The target is a DUF1579 domain-containing protein from unclassified Betaproteobacteria: MSGETSIRHEESKWHFEGVLRVRGNRPALQHNRYEIEPMRAGARSTHWTSSNPVLGTLRGRFVLAGDSILSFYSSPTGRYHGFECLQQRDQSRYSVRGAMMEEDKVISTWALELTAA

The starting design is a 94-residue minibinder: MKRIEVKMMMNNFLDGETVVIDADVLVDDDGKIKEMVGPMTVTRSNDDGDVVEVRSYDSMDDVINSDDRKYFFFFYQKLQMTLFLLYKFGLLKN

Predicted structure:
């Protein structure tokens, strides 16, 4: 029996992939792909990369800070860079605050609120 | 499955737009979004803070086939990564 799934192909990196499709057999409309180094025991940060067709390969970090996960990243030249704070506000509520910059100019911001039922 | 209420505000300073998306989603035990529950509301405002448009969508297919697709893509990407991080780092456990 051993159509079993091998996790050996994923041991060195965490892979996140988000895919959106229109119903039916059409190709994916959006494809987000991240490679994240697994957090080492005792570590407070880890590196990641992601594919971005507009900005190029983004390189960043996730940093654990108490009730929060901080993220910051940049495009290959550093022209574009961004940061986020994901915070657990209490047992069921979470918030994200983020911004993206082009050089010294803020070009966008986002605020996300989640409430788990 | 867990139901999560979500509200996201996006500000684009190049285009002078503010977009707010309200939606509920069902999420599996790995933090993956499985489906939208109830309608999604997309509210667009101008630089003066005036609401200029409110649209409601009954399904992800509806919003993906609309002019609001680009806002939905950003919303979905951020939401899915957020949920992934919460589950992976153990912050979204009961």
């Amino acid at each position: 029996m051993s159509g079993e799934t091998s996790i050996r192909h994923e041991e060195s990196k965490w892979h996140f992939e988000g895919v959106l499709r229109v119903r039916g057999n059409r190709p994916a409309l959006q494809h987000n792909r991240y490679e994240i180094e697994p957090m080492r025991a005792g570590a407070r940060s880890t590196h990641w990369t992601s594919s971005n067709p507009v900005l190029g390969t983004l390189r960043g970090r996730f940093v654990l800070a108490g009730d929060s996960i901080l993220s910051f990243y940049s495009s290959p030249t550093g022209r574009y860079h961004g940061f986020e704070c994901l915070q657990q506000r209490d047992q069921s509520r979470y918030s994200v605050r983020g911004a993206m910059m082009e050089e010294d100019k803020v070009i966008s911001t986002w605020a996300l609120e989640l409430t788990a039922a | 499955m867990k139901r999560i209420e979500v509200k996201m505000m996006m500000n684009n300073f190049l285009d002078g737009e503010t977009v707010v998306i309200d939606a509920d989603v069902l999420v599996d035990d790995d933090g993956k979004i499985k489906e939208m529950v109830g309608p999604m509301t997309v509210t667009r405002s101008n630089d003066d803070g005036d609401v200029v448009e409110v649209r409601s969508y009954d399904s992800m297919d509806d919003v993906i086939n609309s002019d609001d697709r680009k806002y939905f893509f950003f919303f979905y990407q951020k939401l899915q990564m957020t949920l992934f991080l919460l589950y992976k780092f153990g912050l979204l456990k009961n």

The site consists mostly of target β-strands. The binder's first strand pairs with the target backbone from Thr109 to Ala117, while its second helix lies across a largely hydrophobic surface that includes target Phe16, Leu20, Phe62, Ile69 and Trp110. All structures and binding effects here come from computational prediction, not from experiment. Mutations are always in the binder, and each mutant is compared with the parent sequence, the best design up to that point.

Changing lysine 78 to tryptophan, leucine 85 to tyrosine, leucine 86 to phenylalanine and phenylalanine 89 to tryptophan lowers predicted affinity. All four aromatics find packing partners, but position 78 loses its salt bridge to target Glu84, and binder Leu91 loses its backbone hydrogen bond to target Tyr94. Added bulk may not repay those polar losses.

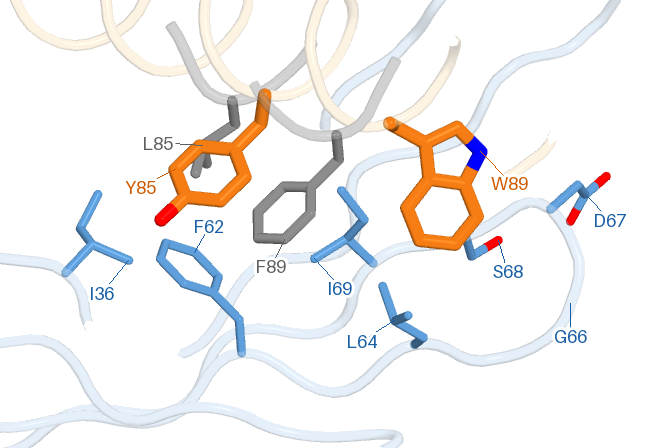
Phenylalanine 89 to tryptophan and leucine 85 to tyrosine near target Phe62, Leu64 and Ile69, with old side chains gray, new ones orange and target residues blue. Here and below, any dashes link polar atoms that lie close in one sampled model; the text goes by what most predictions agree on, which may be fewer bonds.

With methionine 8 to proline, asparagine 65 to glutamine, phenylalanine 74 to tyrosine and phenylalanine 89 to aspartate, the mutant is predicted to bind far worse. Binder Pro8 gives up target Trp110 and Leu112, and Asp89 gives up target Met39, Leu64 and Ile69. Either could contribute, since proline fits strands poorly and a carboxylate is costly to bury.

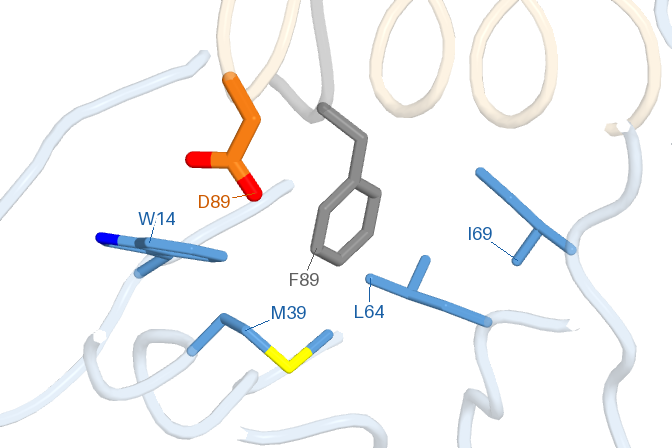
Phenylalanine 89 to aspartate near target Met39, Leu64 and Ile69.

Lysine 2 to tyrosine, phenylalanine 13 to histidine, methionine 81 to tryptophan and leucine 85 to isoleucine leave predicted affinity about the same. Binder His13 keeps the old ring's packing and adds a hydrogen bond to target Thr109. Binder Trp81 reaches target Ile36, Trp48 and Phe62 but leaves Phe16, so gains and losses may cancel.

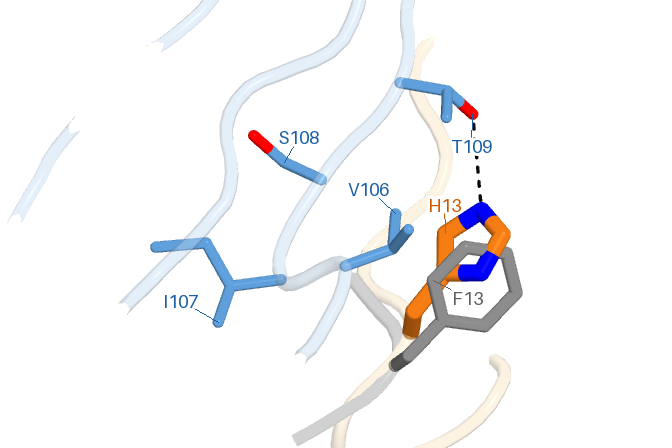
Phenylalanine 13 to histidine beside target Val106 through Thr109.

The mutant with glutamate 5 to asparagine and lysine 7, glutamine 80 and lysine 88 each to arginine performs like the parent sequence in silico. Binder positions 5 and 7 pair through their backbones, which probably explains their tolerance. Binder Arg80 adds hydrogen bonds to target Thr5 and the Glu17 backbone without evident benefit.

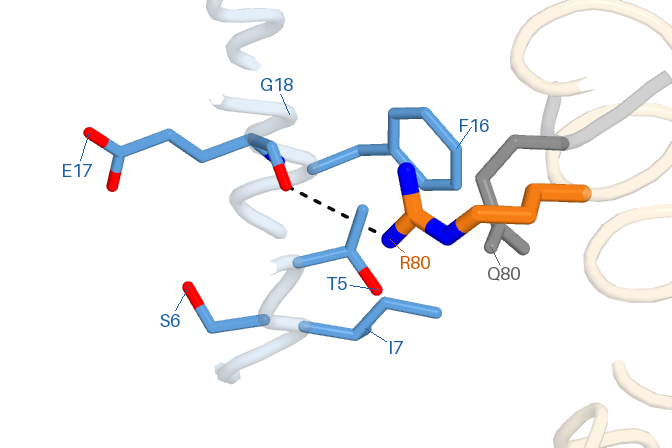
Glutamine 80 to arginine near target Thr5, Phe16 and Glu17.

Lysine 7 to valine, phenylalanine 84 to methionine and leucine 91 to histidine give a comparable predicted binder. Binder Met84, still hydrophobic, covers target Phe16 and Ile36 as the ring does. Position 91 lets go of target Ile69 and Tyr94 at no apparent net cost.

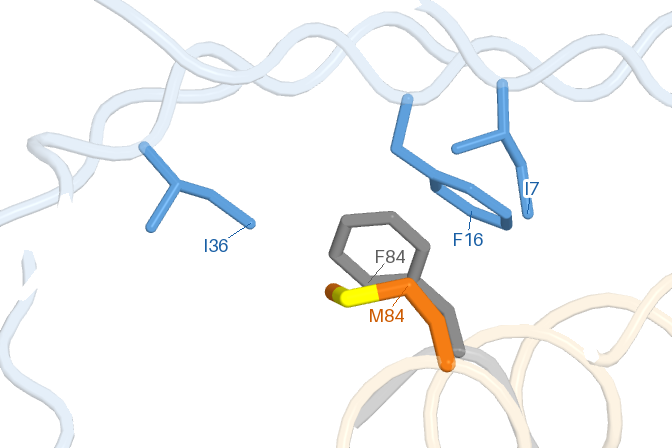
Phenylalanine 84 to methionine near target Ile7, Phe16 and Ile36.

Combining leucine 14 to arginine, phenylalanine 73 to glutamine and leucine 92 to isoleucine gives higher predicted affinity, and this mutant becomes the parent sequence. Binder Gln73 trades ring packing for hydrogen bonds with target Leu29 and Gln30, while binder Ile64 settles against target Leu20 and Leu29. This rearrangement may be what helps, as position 14 loosens its contact with target Ile107 and position 92 simply retains target Tyr94.

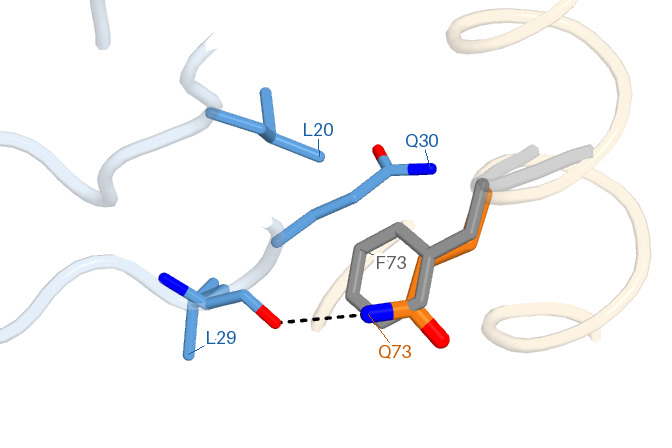
Phenylalanine 73 to glutamine near target Leu20, Leu29 and Gln30.

Glutamine 77 to phenylalanine, methionine 81 to leucine and lysine 88 to arginine are expected to have little effect on affinity. Binder Phe77 exchanges hydrogen bonds to target Asn32 for packing against Asn32 and Tyr34, perhaps an even trade. Binder Leu81 keeps the methionine's partners, while Arg88 loses target His9.

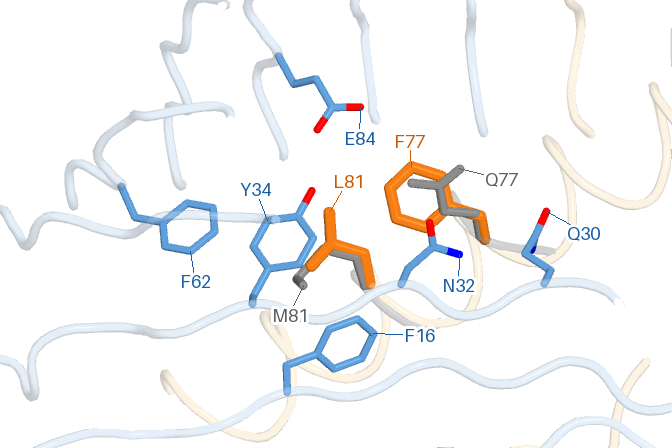
Methionine 81 to leucine and glutamine 77 to phenylalanine near target Phe16, Asn32 and Tyr34.

After methionine 10 to glutamate, phenylalanine 13 to leucine, glutamine 77 to asparagine and threonine 82 to valine, predicted affinity is essentially unchanged. Binder Glu10 gains a hydrogen bond to target Ser108, whereas the shorter Asn77 loses those to target Asn32. Binder Leu13 covers less surface but still rests on target Val106 and Ile107.

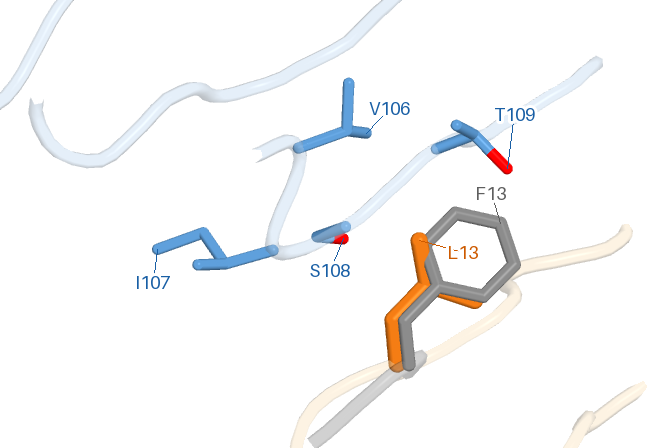
Phenylalanine 13 to leucine beside target Val106 through Thr109.

A mutant carrying phenylalanine 13 to tyrosine, methionine 60 to glutamine, arginine 69 to lysine and phenylalanine 84 to tyrosine is predicted to bind about as well as the parent sequence. Both tyrosines preserve the ring packing. New hydrogen bonds, from binder Tyr84 to target His9 and binder Gln60 to target Ser2, bring no net advantage.

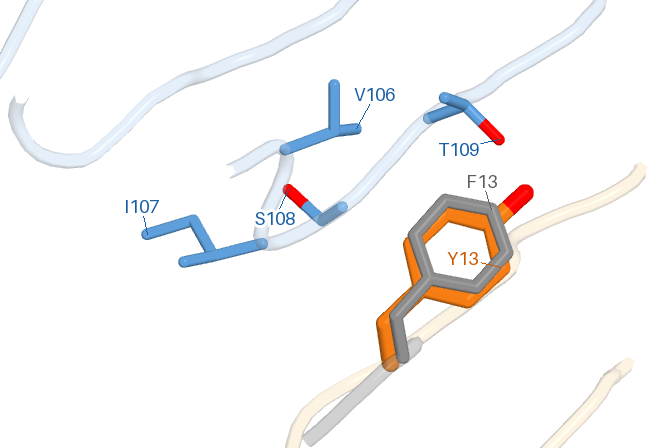
Phenylalanine 13 to tyrosine beside target Val106 through Thr109.

Methionine 60 to leucine, glutamine 73 to aspartate, lysine 78 to isoleucine and leucine 86 to lysine make a poorer predicted binder. Position 73 loses its hydrogen bonds, position 78 loses its salt bridge to target Glu84, and the charged binder Lys86 no longer meets target Leu86. Any of these could be responsible.

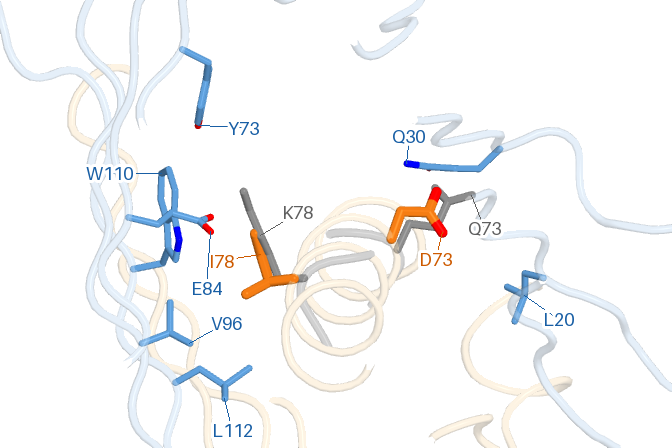
Lysine 78 to isoleucine and glutamine 73 to aspartate near target Gln30, Glu84 and Trp110.

With lysine 7 to arginine and asparagine 11, threonine 82 and leucine 85 each to tyrosine, the design underperforms in silico. Binder Tyr82 gains hydrogen bonds to target Glu84 and Trp110, but binder Leu79 and Leu83 leave target Leu114, suggesting that the larger rings displace the helix. Position 11 also loses its side-chain bond to target Thr109.

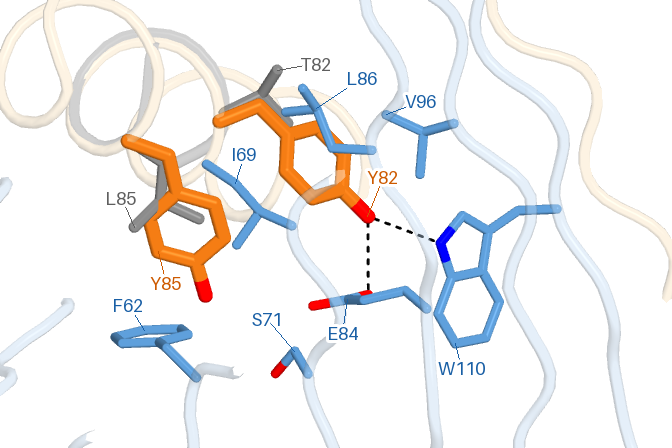
Threonine 82 to tyrosine and leucine 85 to tyrosine near target Phe62, Glu84 and Trp110.

Asparagine 11 to aspartate, asparagine 12 to phenylalanine, arginine 69 to glutamate and leucine 91 to arginine hardly move predicted affinity. Binder Asp11 preserves the bonds to target Thr109, and Arg91 keeps the leucine's contacts while reaching the backbone of target Gly66. Positions 12 and 69 are peripheral here.

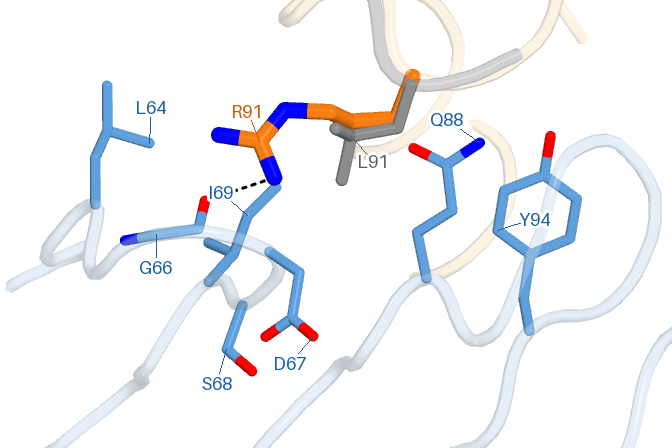
Leucine 91 to arginine near target Gly66, Ile69, Gln88 and Tyr94.

The mutant with methionine 10 to histidine, glutamine 77 to phenylalanine, phenylalanine 84 to tyrosine and lysine 88 to arginine outperforms the parent sequence in silico and replaces it. Binder Phe77 now spreads across target Gly18 through Leu20 and Gln30 through Asn32, where the glycine plausibly leaves room for a flat ring. Binder Tyr84 hydrogen-bonds to target His9 as position 88 stops doing so, and binder His10 makes only glancing contact. The mutations at 77, 84 and 88 each appear in earlier neutral mutants, so the gain may depend on the combination.

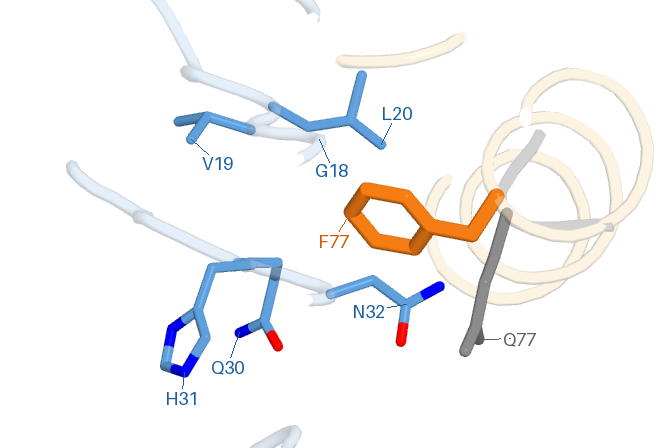
Glutamine 77 to phenylalanine near target Gly18, Leu20, Gln30 and Asn32.

Isoleucine 4 to leucine, phenylalanine 13 to arginine, phenylalanine 89 to glutamate and isoleucine 92 to valine are expected to reduce affinity. Binder Glu89 all but abandons target Trp14, Met39, Leu64 and Ile69. Binder Arg13 covers less than the ring, and Val92 falls short of target Tyr94, making lost hydrophobic packing a likely cause.

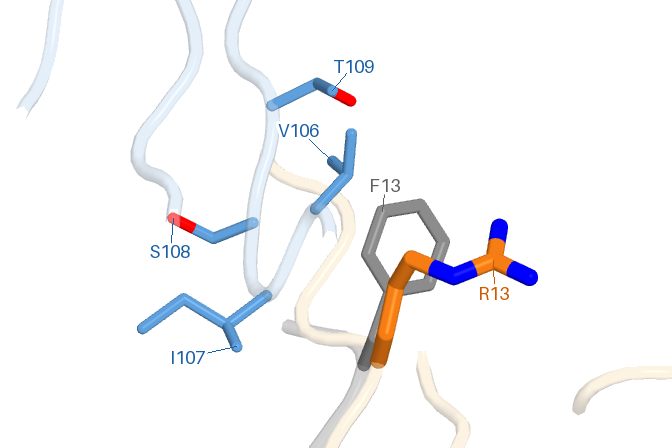
Phenylalanine 13 to arginine beside target Val106 through Thr109.

Following aspartate 29 to glutamate, lysine 34 to valine, arginine 69 to serine and tyrosine 84 to phenylalanine, predicted affinity is lower. Without its hydroxyl, position 84 loses target His9, and the short binder Ser69 loses target Val22. These seem the likelier causes, since positions 29 and 34 have little or no target contact.

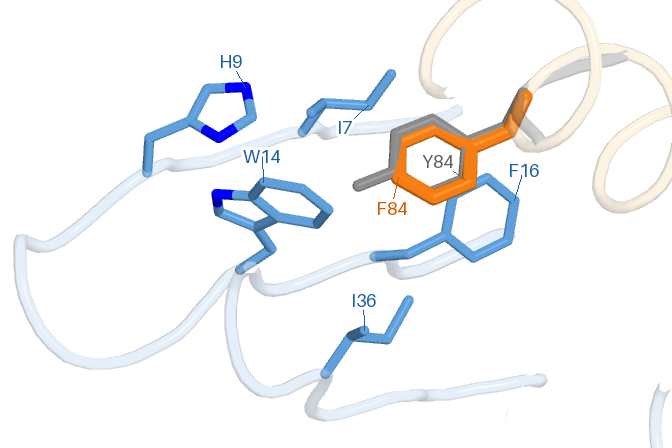
Tyrosine 84 to phenylalanine near target Ile7, His9 and Phe16.

Lysine 2 to glutamate, methionine 8 to arginine, isoleucine 64 to alanine and phenylalanine 77 to glutamate yield a mutant predicted to bind worse. Binder Glu77 hydrogen-bonds to target Gln30 but uncovers target Gly18 through Leu20, while binder Arg8 brings a charge against target Trp110 and Leu112. Charges on these largely nonpolar surfaces may be costly.

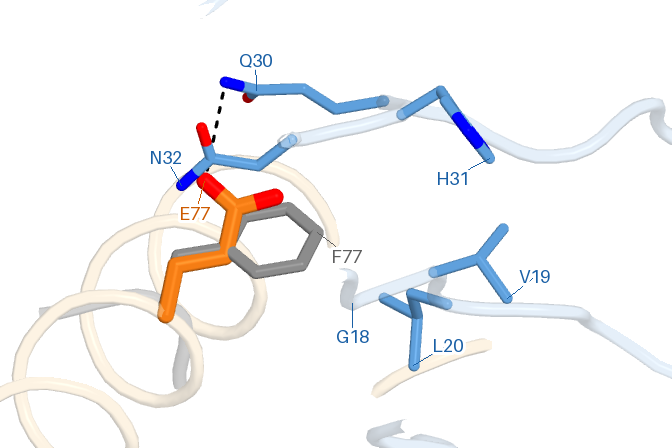
Phenylalanine 77 to glutamate near target Leu20, Gln30 and Asn32.

Changing lysine 32 to leucine, aspartate 61 to tyrosine, isoleucine 64 to threonine and arginine 88 to leucine is roughly neutral in silico. The new leucines retain packing with target Thr5, Ile7 and Trp14, suggesting that neither charge is essential. Binder Thr64 takes over hydrogen bonding to target Ser2 as binder Tyr61 leans on target Arg23.

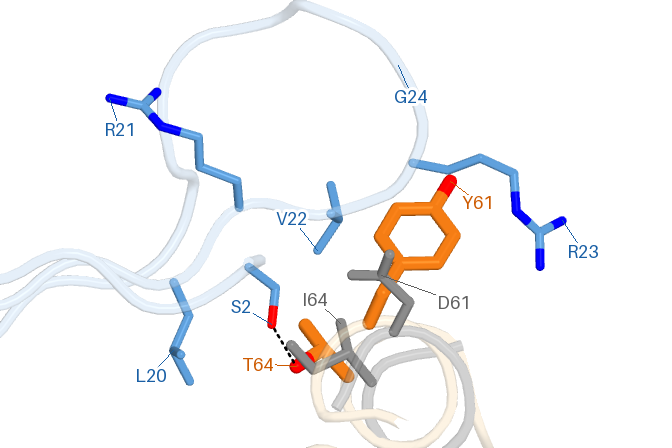
Isoleucine 64 to threonine and aspartate 61 to tyrosine near target Ser2, Val22 and Arg23.

With isoleucine 4 to leucine, phenylalanine 13 to alanine, tyrosine 76 to aspartate and lysine 78 to methionine, the mutant is a poorer predicted binder. Binder Ala13 holds target Ile107 but loses the surrounding packing, and Asp76 loses target Thr5 and Leu20. The salt bridge to target Glu84 also disappears, so the cause cannot be narrowed to one mutation.

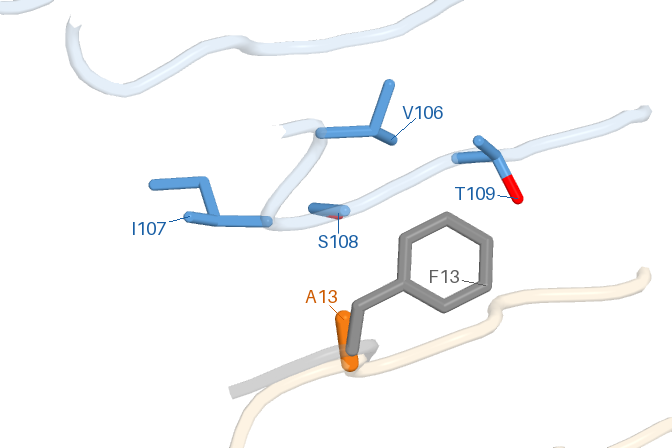
Phenylalanine 13 to alanine beside target Val106 through Thr109.

Phenylalanine 13 to methionine, asparagine 65 to glutamine, tyrosine 76 to methionine and phenylalanine 77 to leucine leave predicted affinity near that of the parent sequence. Binder Met13 keeps target Ile107 and Ser108, Met76 keeps target Leu20, and Leu77 meets target Asn32 and Asn52. Sizeable nonpolar side chains can apparently stand in for these rings.

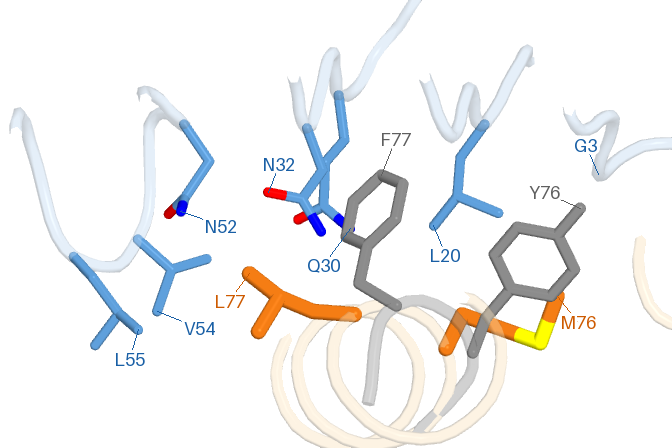
Phenylalanine 77 to leucine and tyrosine 76 to methionine near target Leu20, Asn32 and Asn52.

The best design overall carries His10, Arg14, Gln73, Phe77, Tyr84, Arg88 and Ile92, has a confidently modelled interface, and is predicted to bind better than the start: MKRIEVKMMHNNFRDGETVVIDADVLVDDDGKIKEMVGPMTVTRSNDDGDVVEVRSYDSMDDVINSDDRKYFQFFYFKLQMTLYLLYRFGLIKN

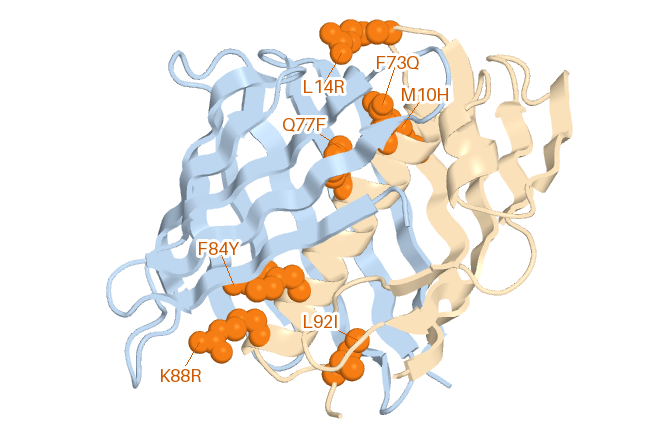
The final complex, with the target pale blue, the binder pale orange and side chains that differ from the start as orange spheres.

The predictions favor a binder that pairs a strand with target Thr109 through Ala117 and lays a mostly hydrophobic helix across the sheet. Because mutations come in groups, preferences at single positions are inferences. Binder positions 5 and 7 pair by backbone and accept other side chains. Position 13 suits a ring or a sizeable nonpolar residue against target Ile107. On the helix, the favored choices are tyrosine or methionine at 76, phenylalanine or leucine at 77, leucine or isoleucine at 85, leucine at 86 and phenylalanine at 89. The favored polar partners are binder Gln73 beside target Gln30, binder Lys78 with target Glu84, and binder Tyr84 with target His9.

Binder Lys78 and Phe89 are especially worth keeping, since every mutant replacing either has lower predicted affinity. The predictions also argue against proline in the pairing strand, alanine or arginine at 13, acidic residues at 73, 76, 77 or 89, positive charge at 8 or 86, and bulky aromatics at 78, 82, 85 or 86.